Target: YhcF, a bacterial GntR-family DNA-binding transcriptional regulator: MEFRDSQAIYLQIADLVCENILLGKWKANDKILSIRDLAVELEVNPNTVMRSYEHLQGKGIIFQKRGIGYFASEDSTEKIVAVRRDEFLANELPVLFRNLYLLKIDIPELAKRFEVFKQHNFEELTH

Starting nanobody, numbered sequentially: QVQLVESGGGLVQPGRSLRLSCAASGYLLRLFDNAWYRQAPGKQRELVASITWQSSTKYADSVKGRFTISRDNGKNTVYLQMNSLKPEDTAVYYCNVRYTGYWGQGTQVTVSS

A model of the two together, with the target as the first chain:
Amino acid sequence: MEFRDSQAIYLQIADLVCENILLGKWKANDKILSIRDLAVELEVNPNTVMRSYEHLQGKGIIFQKRGIGYFASEDSTEKIVAVRRDEFLANELPVLFRNLYLLKIDIPELAKRFEVFKQHNFEELTH
Amino acid sequence: QVQLVESGGGLVQPGRSLRLSCAASGYLLRLFDNAWYRQAPGKQRELVASITWQSSTKYADSVKGRFTISRDNGKNTVYLQMNSLKPEDTAVYYCNVRYTGYWGQGTQVTVSS
């Protein structure tokens, strides 16, 4: 996997785990990939994944059952949303608003584009 | 930077087959869900096939049994095998990393006599 140079690799791995939880691939109390399996998938040193998991465990996002594996915490989604929402509203949204103003994109147009985005990216096929 | 490049489109007769490829760079496909969409002239883009990171597949009713999505993790490439092609399959086909907004430029598939 290619990682961005602007952030430590173990933090980028932690972000990937959080995104999978937010997307519902790992639900509350689901077993997540082992350190070894995730290291194989990402082609990274297992110690880097272990550092990522220690970071997430310290934040209460995942927990370990010794001898069994790692699991998404009961409140992992709520914890991730709370932190990420605050960061987004503080750091990303002002840049977006400046661009909307400068490019004359009004809110109704943005809302229509968001609905199309959801339809194109989050629509699910039935079995 | 993420890039998705589709290839394998073309003009074929009804009943024939094509295989589309989507090569990714800057993004590791094996940990993400992937999809093929298509857009026919004058229609909205529609989801055709999807494959989860655990290789579970789903298909639109209109292509089920004829199309097969697959992935080669070693080549960081997603495929769409399209068999028994019909004129109704004529469209631009796009590959996508699900939920990310990353799209390829598309490849044209035209099925006609």
């Amino acid at each position: 996997m290619e990682f961005r140079d602007s952030q430590a690799i173990y933090l980028q791995i932690a972000d990937l785990v959080c995104e999978n939880i937010l997307l519902g691939k790992w639900k509350a109390n689901d077993k997540i990939l082992s350190i070894r399996d995730l290291a194989v998938e990402l082609e990274v040193n297992p110690n880097t994944v272990m550092r990522s998991y220690e970071h997430l465990q310290g934040k209460g996002i995942i927990f370990q059952k010794r001898g069994i594996g790692y699991f998404a915490s009961e409140d992992s989604t709520e914890k991730i949303v709370a932190v990420r929402r605050d960061e987004f509203l503080a750091n990303e949204l002002p840049v977006l608003f400046r661009n909307l103003y400068l490019l004359k994109i009004d809110i109704p147009e943005l809302a229509k584009r968001f609905e199309v985005f959801k339809q194109h990216n989050f629509e699910e096929l039935t079995h | 930077q993420v890039q998705l490049v589709e290839s394998g489109g073309g003009l074929v007769q009804p009943g024939r087959s094509l295989r589309l490829s989507c090569a990714a760079s800057g993004y590791l496909l094996r940990l993400f869900d992937n999809a093929w969409y298509r857009q026919a002239p004058g229609k909205q883009r529609e989801l055709v096939a999807s494959i989860t990171w655990q290789s579970s597949t789903k298909y639109a009713d209109s292509v089920k049994g004829r199309f097969t999505i697959s992935r080669d993790n070693g080549k960081n490439t997603v495929y769409l095998q399209m068999n028994s092609l019909k004129p109704e399959d004529t469209a631009v086909y796009y590959c996508n990393v699900r939920y990310t907004g990353y799209w390829g430029q598309g490849t044209q598939v035209t099925v006609s006599s």

Every structure and binding outcome here is computed, with nothing measured in a laboratory.

## Step 1

Problem: Is the F32Y, Y99D variant predicted to bind better than the starting design, worse, or the same?

Solution: Worse. The binder's Phe32 originally rests against target Leu16, while its Tyr99 contacts target Leu23 and Phe122 and hydrogen-bonds to Asn121 and Glu124. The variant cannot be placed reliably. Asp99 may be repelled by Glu124, but the swaps' effects cannot be separated.

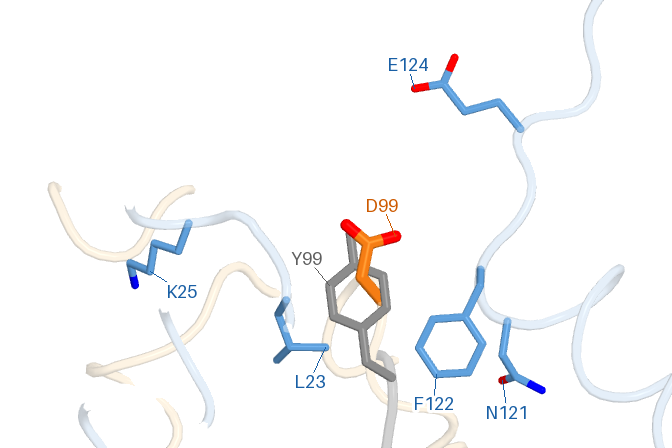
Y99D near Leu23, Phe122 and Glu124, with the old side chain gray, the new one orange and target residues blue. The close-ups each come from a single predicted structure, whose polar contacts are dashed; the text follows the consensus of the predictions, so the two can differ.

## Step 2

Problem: How does predicted affinity change with R30V and L31Y?

Solution: It falls. In CDR1, Arg30 forms a salt bridge with target Glu43, and Leu31 lies against target Glu41 and Leu42. Valine cannot pair with an acid and tyrosine may be too bulky, though no dependable model of the complex emerges to show either effect.

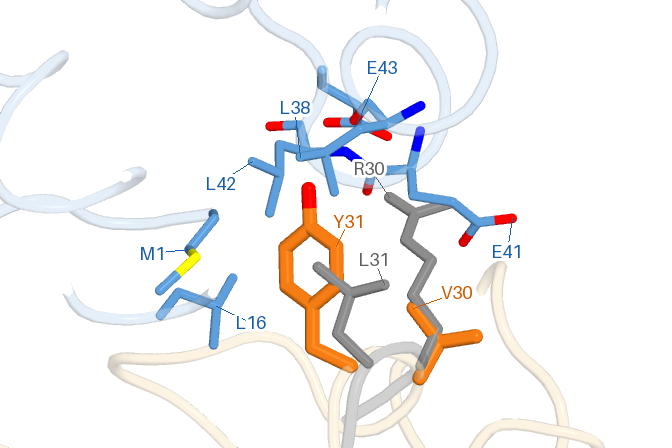
R30V and L31Y overlaid on the earlier pose, near target Glu41, Leu42 and Glu43.

## Step 3

Problem: In what direction, if any, do Y99W and G101S move predicted binding?

Solution: Downward. The CDR3 residues Tyr99 and Gly101 both hydrogen-bond through their backbones to target Asn121. Larger side chains might disturb this close approach, but the variant's position is too uncertain to tell.

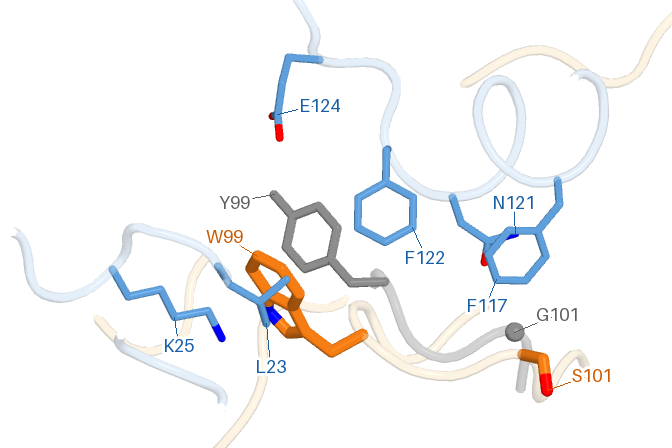
Y99W and G101S overlaid on the earlier pose, near target Leu23, Asn121 and Phe122.

## Step 4

Problem: What is the predicted effect of R98K on binding?

Solution: Unfavourable, with no convincing binding arrangement. Arg98 in CDR3 hydrogen-bonds to the backbone of target Asn121 and Glu123 and pairs with Glu124. Lysine keeps the charge, so arginine's broad, forked hydrogen-bonding group probably matters too.

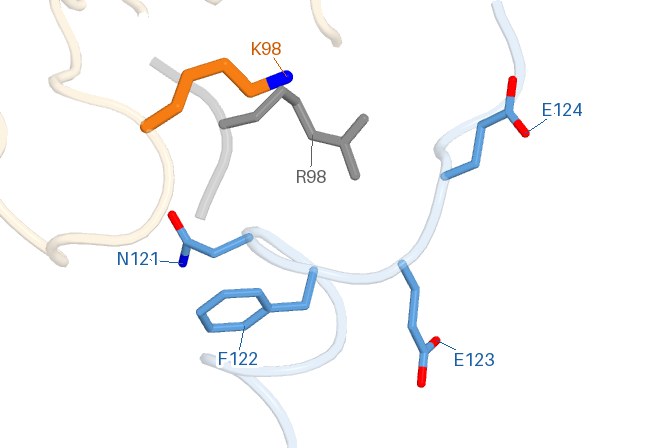
R98K beside target Asn121, Glu123 and Glu124.

## Step 5

Problem: Is predicted binding impaired by S50A and R98H?

Solution: Yes, and the complex becomes uncertain. Ser50 in CDR2 only grazes target Leu125. Histidine is shorter than Arg98 and mostly neutral, making it the likelier cause, although neither swap is tested alone.

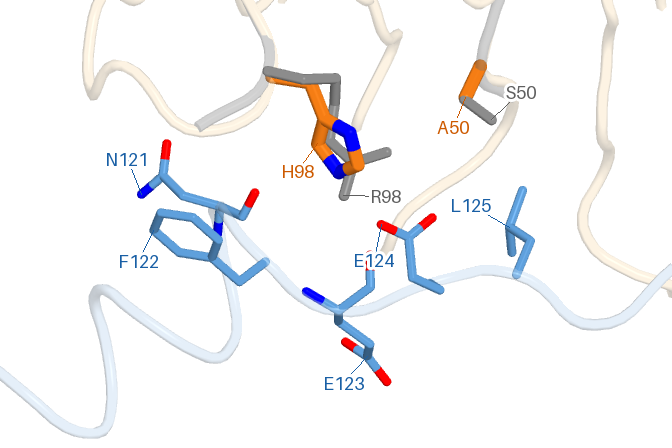
S50A and R98H overlaid on the earlier pose, near target Glu123, Glu124 and Leu125.

## Step 6

Problem: Would the W53F, Y99G variant be expected to lose grip on the target?

Solution: Yes, its predicted grip loosens. Trp53 in CDR2 sits against target Lys25, Trp26 and Leu33. Shrinking it while removing the Tyr99 ring may cost too much contact surface at once, though no trustworthy placement confirms this.

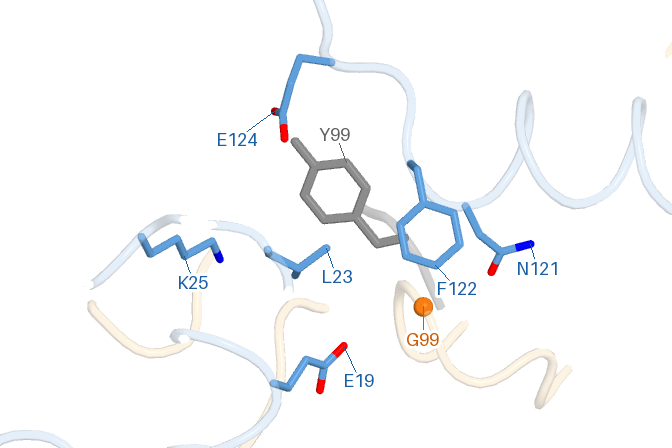
Y99G near target Leu23, Asn121, Phe122 and Glu124.

## Step 7

Problem: Is D33Q predicted to be better, worse, or the same for binding?

Solution: Worse. Asp33 in CDR1 forms a salt bridge with target Lys25, which neutral glutamine cannot do. This swap alone leaves the binder without a well-defined position, suggesting that the charge pair helps anchor it.

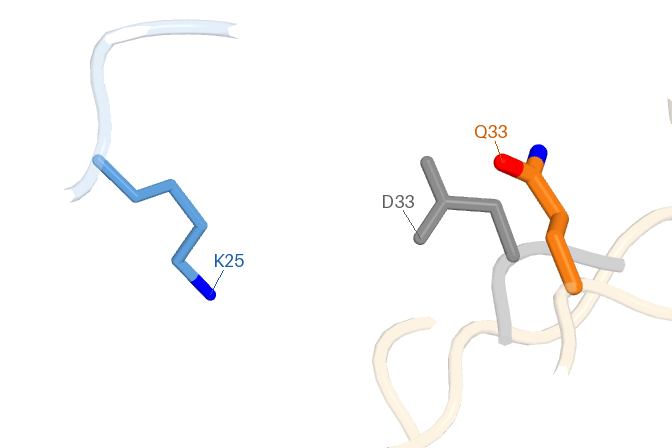
D33Q beside target Lys25.

## Step 8

Problem: What happens to predicted affinity with G26R and D33N?

Solution: It falls, and the placement is again unreliable. The binder's Gly26 makes a backbone hydrogen bond to target Glu2. Asn33 keeps aspartate's size without its charge, consistent with a need to pair with target Lys25, but Arg26 could also be responsible.

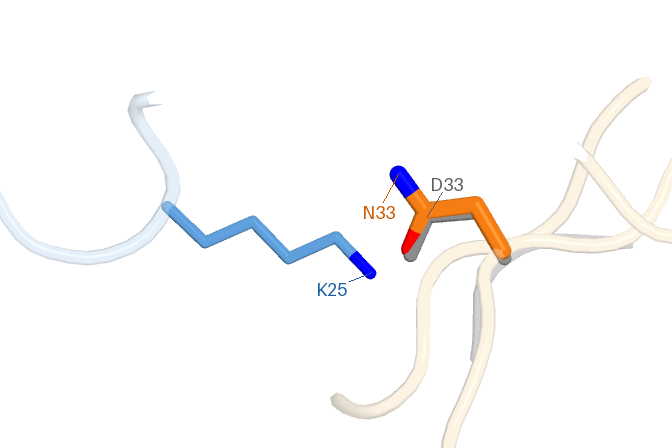
D33N overlaid on the earlier pose, beside target Lys25.

## Step 9

Problem: Which way, if any, do L31W and D33Q move predicted binding?

Solution: Downward, with no credible complex. D33Q is already unfavourable alone, so this says little about tryptophan beside target Glu41 and Leu42, except that it fails to compensate.

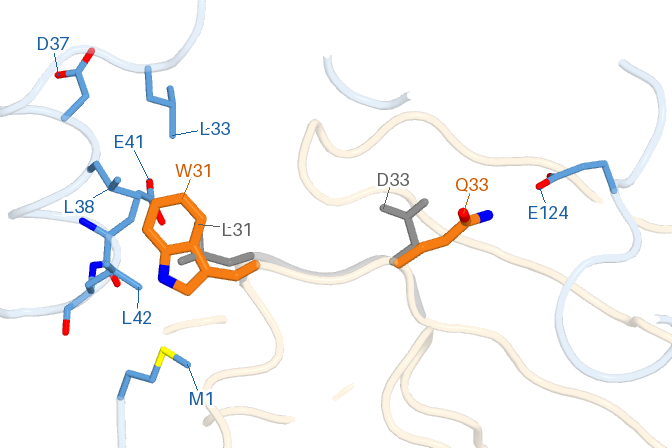
L31W and D33Q overlaid on the earlier pose, with target Leu38, Glu41 and Leu42.

## Step 10

Problem: How would you characterise the predicted effect of L28T, K58R and Y99G?

Solution: Roughly neutral, so the starting design remains the best design so far. Thr28 keeps leucine's contact with target Met1 but loses Leu42, and Arg58 touches target Leu125 as lysine does. Gly99 retains only the backbone bond to target Asn121, and Arg98 loses its salt bridge with target Glu124. The Tyr99 ring thus seems dispensable in this combination, though the contacts do not explain why.

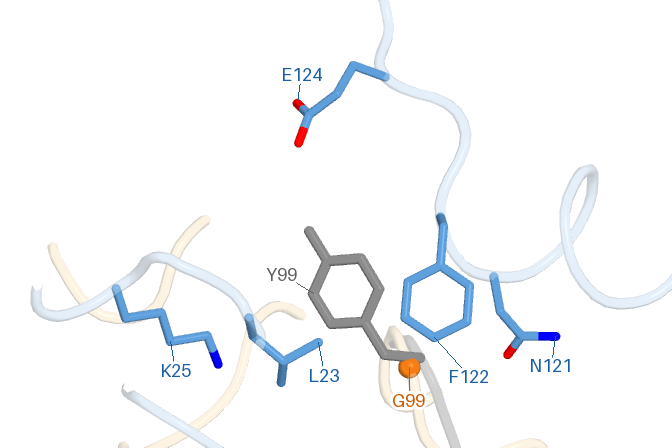
Y99G with target Leu23, Asn121, Phe122 and Glu124.

## Step 11

Problem: Do T52S and T100G impair predicted binding?

Solution: No, they enhance it, and both are carried forward. Binder position 52 has no lasting target contact either way, and Gly100 brushes target Phe117 as well as Asn121. The binder repositions, perhaps because glycine makes CDR3 more flexible. Leu28 leaves target Met1 for Ile9 and a backbone bond to Gln12, while Arg30 trades its Glu43 salt bridge for a bond to the target's Leu42 backbone.

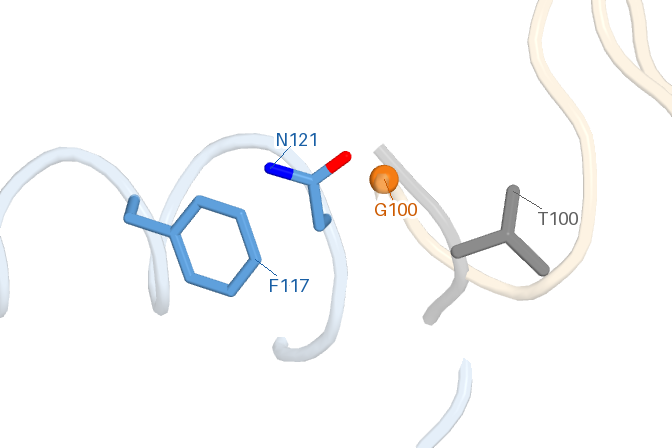
T100G beside target Phe117 and Asn121.

## Step 12

Problem: Is F32S expected to loosen the grip of the best design so far?

Solution: No, the predicted grip tightens, and the swap stays. Phe32 lies against target Gln12 and Leu16, whereas serine makes no persistent contact. The binder's Tyr27 now reaches Gln12, so removing the ring may let CDR1 settle better against this helix.

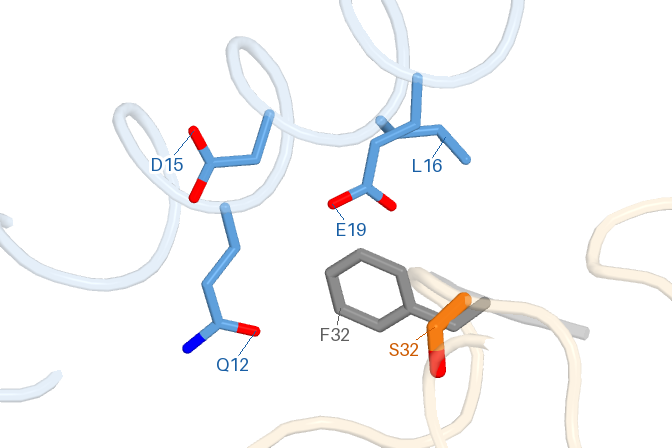
F32S near target Gln12, Asp15, Leu16 and Glu19.

## Step 13

Problem: Is the L28Y, L31I variant predicted to be better, worse, or the same?

Solution: Better, and it becomes the best design so far. Tyr28 keeps leucine's contacts with target Ile9 and Gln12 and adds Phe3. Ile31 adds target Leu16 to Gln12, Ile13 and Leu42. Fuller coverage of this largely hydrophobic patch plausibly explains their joint gain.

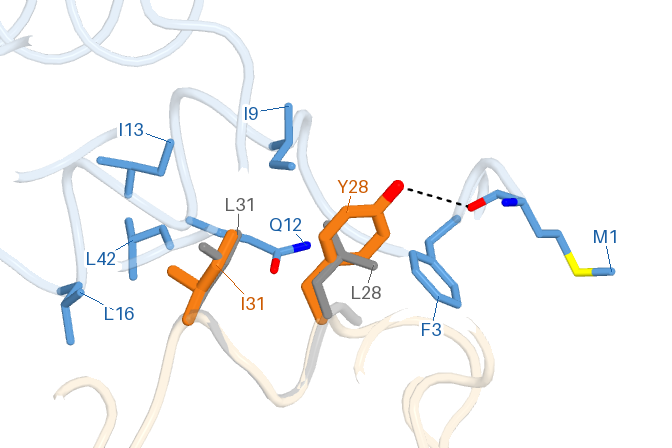
L28Y and L31I among target Phe3, Ile9, Gln12, Ile13, Leu16 and Leu42.

## Step 14

Problem: How does predicted affinity respond to Y27F, R98V and Y99F?

Solution: It falls. Phe27 preserves the contact with target Gln12. Arg98, by now paired with target Asp15 and Glu19 despite the nearby positive Arg84, gives way to a valine that engages nothing consistently. Phe99 lacks tyrosine's hydrogen bond to target Lys25 and moves from Leu23, Phe122 and Leu125 to Leu16 and Glu19 as the binder shifts. The lost polar links are plausible causes.

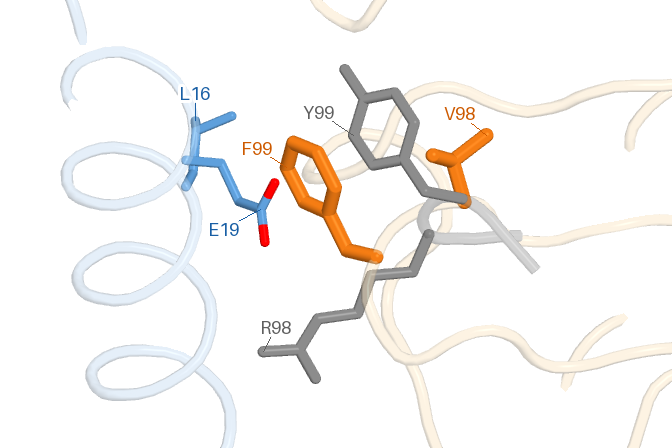
R98V and Y99F near target Leu16 and Glu19, with the old binder overlaid on the new pose.

## Step 15

Problem: In which direction, if any, does Y27N move predicted binding?

Solution: Sharply downward. Tyr27 rests against target Gln12, but asparagine bonds to the target's Glu2 backbone instead. The binder moves, and its Tyr28 loses target Phe3, Ile9 and Gln12. The ring at 27 therefore appears to hold the neighbouring loop in place.

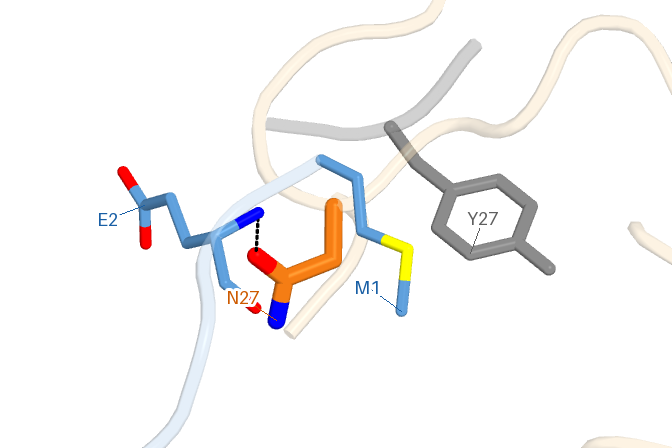
Y27N near target Met1 and Glu2, with the old binder overlaid on the new pose.

## Step 16

Problem: What effect are I31V, W53F and Q54I predicted to have on binding?

Solution: A favourable one, and all are kept. Val31 adds target Ile9 and a backbone bond to Gln12. Phe53 retains target Leu16, Trp26, Leu38 and Leu42 while giving up tryptophan's contacts with Asn20, Leu33 and Glu41. Ile54 touches target Glu41 as glutamine does. The binder resettles, with Tyr28 leaving target Phe3 and Arg98 returning to target Glu123 and Glu124. Smaller side chains at 31 and 53 may allow a closer fit, though no swap can be credited alone.

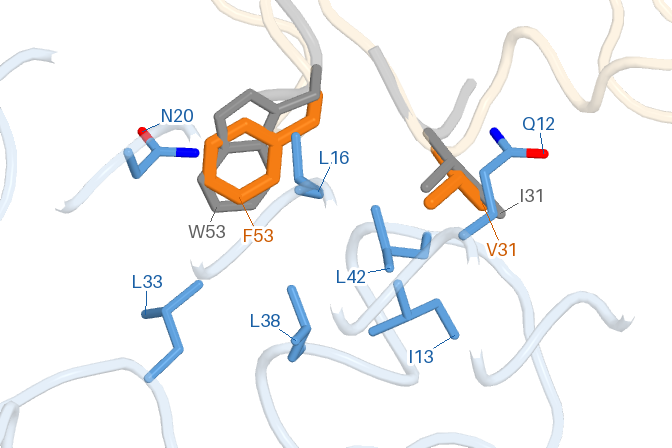
I31V and W53F among target Gln12, Ile13, Leu16, Leu38 and Leu42.

## Step 17

Problem: Is predicted binding impaired by R98Y, Y99I and G100Y?

Solution: Yes, severely. Tyr98 lies against target Glu19, abandoning arginine's bonds to Glu123 and Glu124. Ile99 loses tyrosine's hold on target Leu23, Lys25, Phe122 and Glu124, and Tyr100 finds no stable partner. The binder shifts, and Val31 loses target Leu16 and its bond to Gln12, suggesting that CDR3 also supports CDR1's fit.

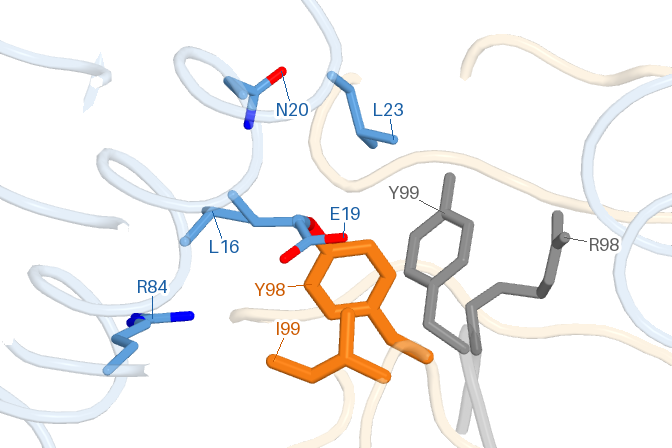
R98Y and Y99I near target Glu19, Leu23 and Arg84, with the old binder overlaid on the new pose.

## Step 18

Problem: Would the Y28T, R30H variant be expected to lose grip?

Solution: No, its predicted grip stays about the same, and the swaps are not adopted. Thr28 keeps the backbone bond to target Gln12 and trades ring contacts for a hydrogen bond to Arg4. His30 preserves arginine's bond to the target's Leu42 backbone, while Val31 loses target Ile9 and Leu16. The retained and new bonds may offset the lost packing.

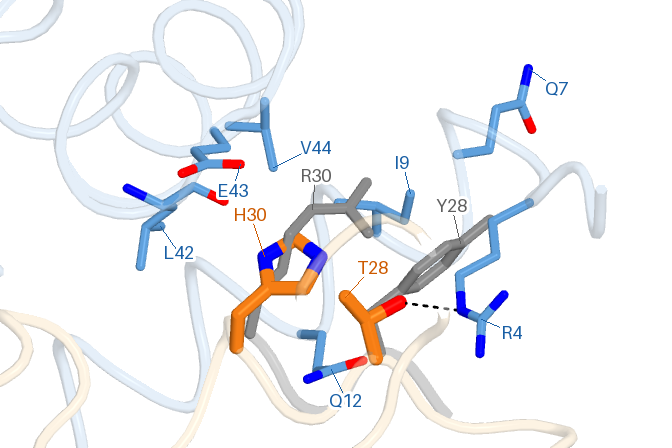
Y28T and R30H near target Arg4, Ile9, Gln12 and Leu42.

## The resulting design

The overall best comes from step 16 and carries L28Y, L31V, F32S, T52S, W53F, Q54I and T100G. It has a confidently modelled interface and is predicted to bind far better than the start.

Final sequence: QVQLVESGGGLVQPGRSLRLSCAASGYYLRVSDNAWYRQAPGKQRELVASISFISSTKYADSVKGRFTISRDNGKNTVYLQMNSLKPEDTAVYYCNVRYGGYWGQGTQVTVSS

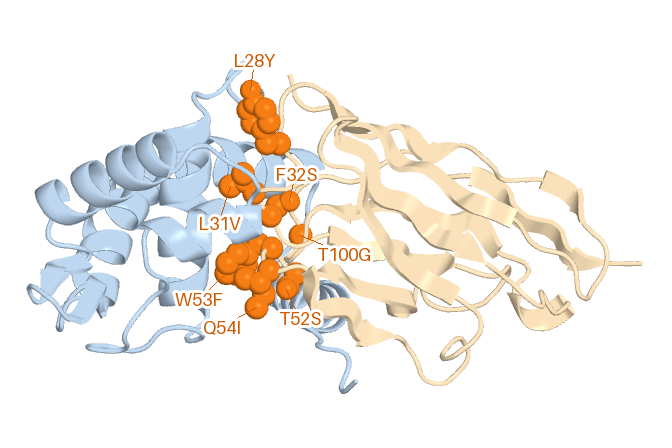
The final complex, with the target pale blue, the binder pale orange and side chains changed from the start as orange spheres.

## What this target wants

The predictions favor covering the target's helical patch of Ile9, Gln12, Ile13, Leu16, Leu38 and Leu42. The binder does this with a ring at 27, a compact aliphatic residue at 31 and phenylalanine at 53, helped by a small serine at 32. Positions 28 and 30 are more tolerant, with hydrogen bonds to target Gln12 and Leu42 surviving substitution.

They also favor binder Asp33 opposite target Lys25, and Arg98 beside the target's acidic Glu123 and Glu124. Tyr99 suits the mixed surface of target Leu23, Lys25, Phe122 and Glu124, although one combination tolerates glycine. Framework residues Tyr37 and Leu47 extend the interface along the target's tail, from His120 to Leu125.

The swaps to avoid most clearly, because each lowers predicted binding alone, are Y27N, D33Q and R98K. Large rings at binder positions 31 and 100 also look unpromising, though they are tried only alongside other swaps.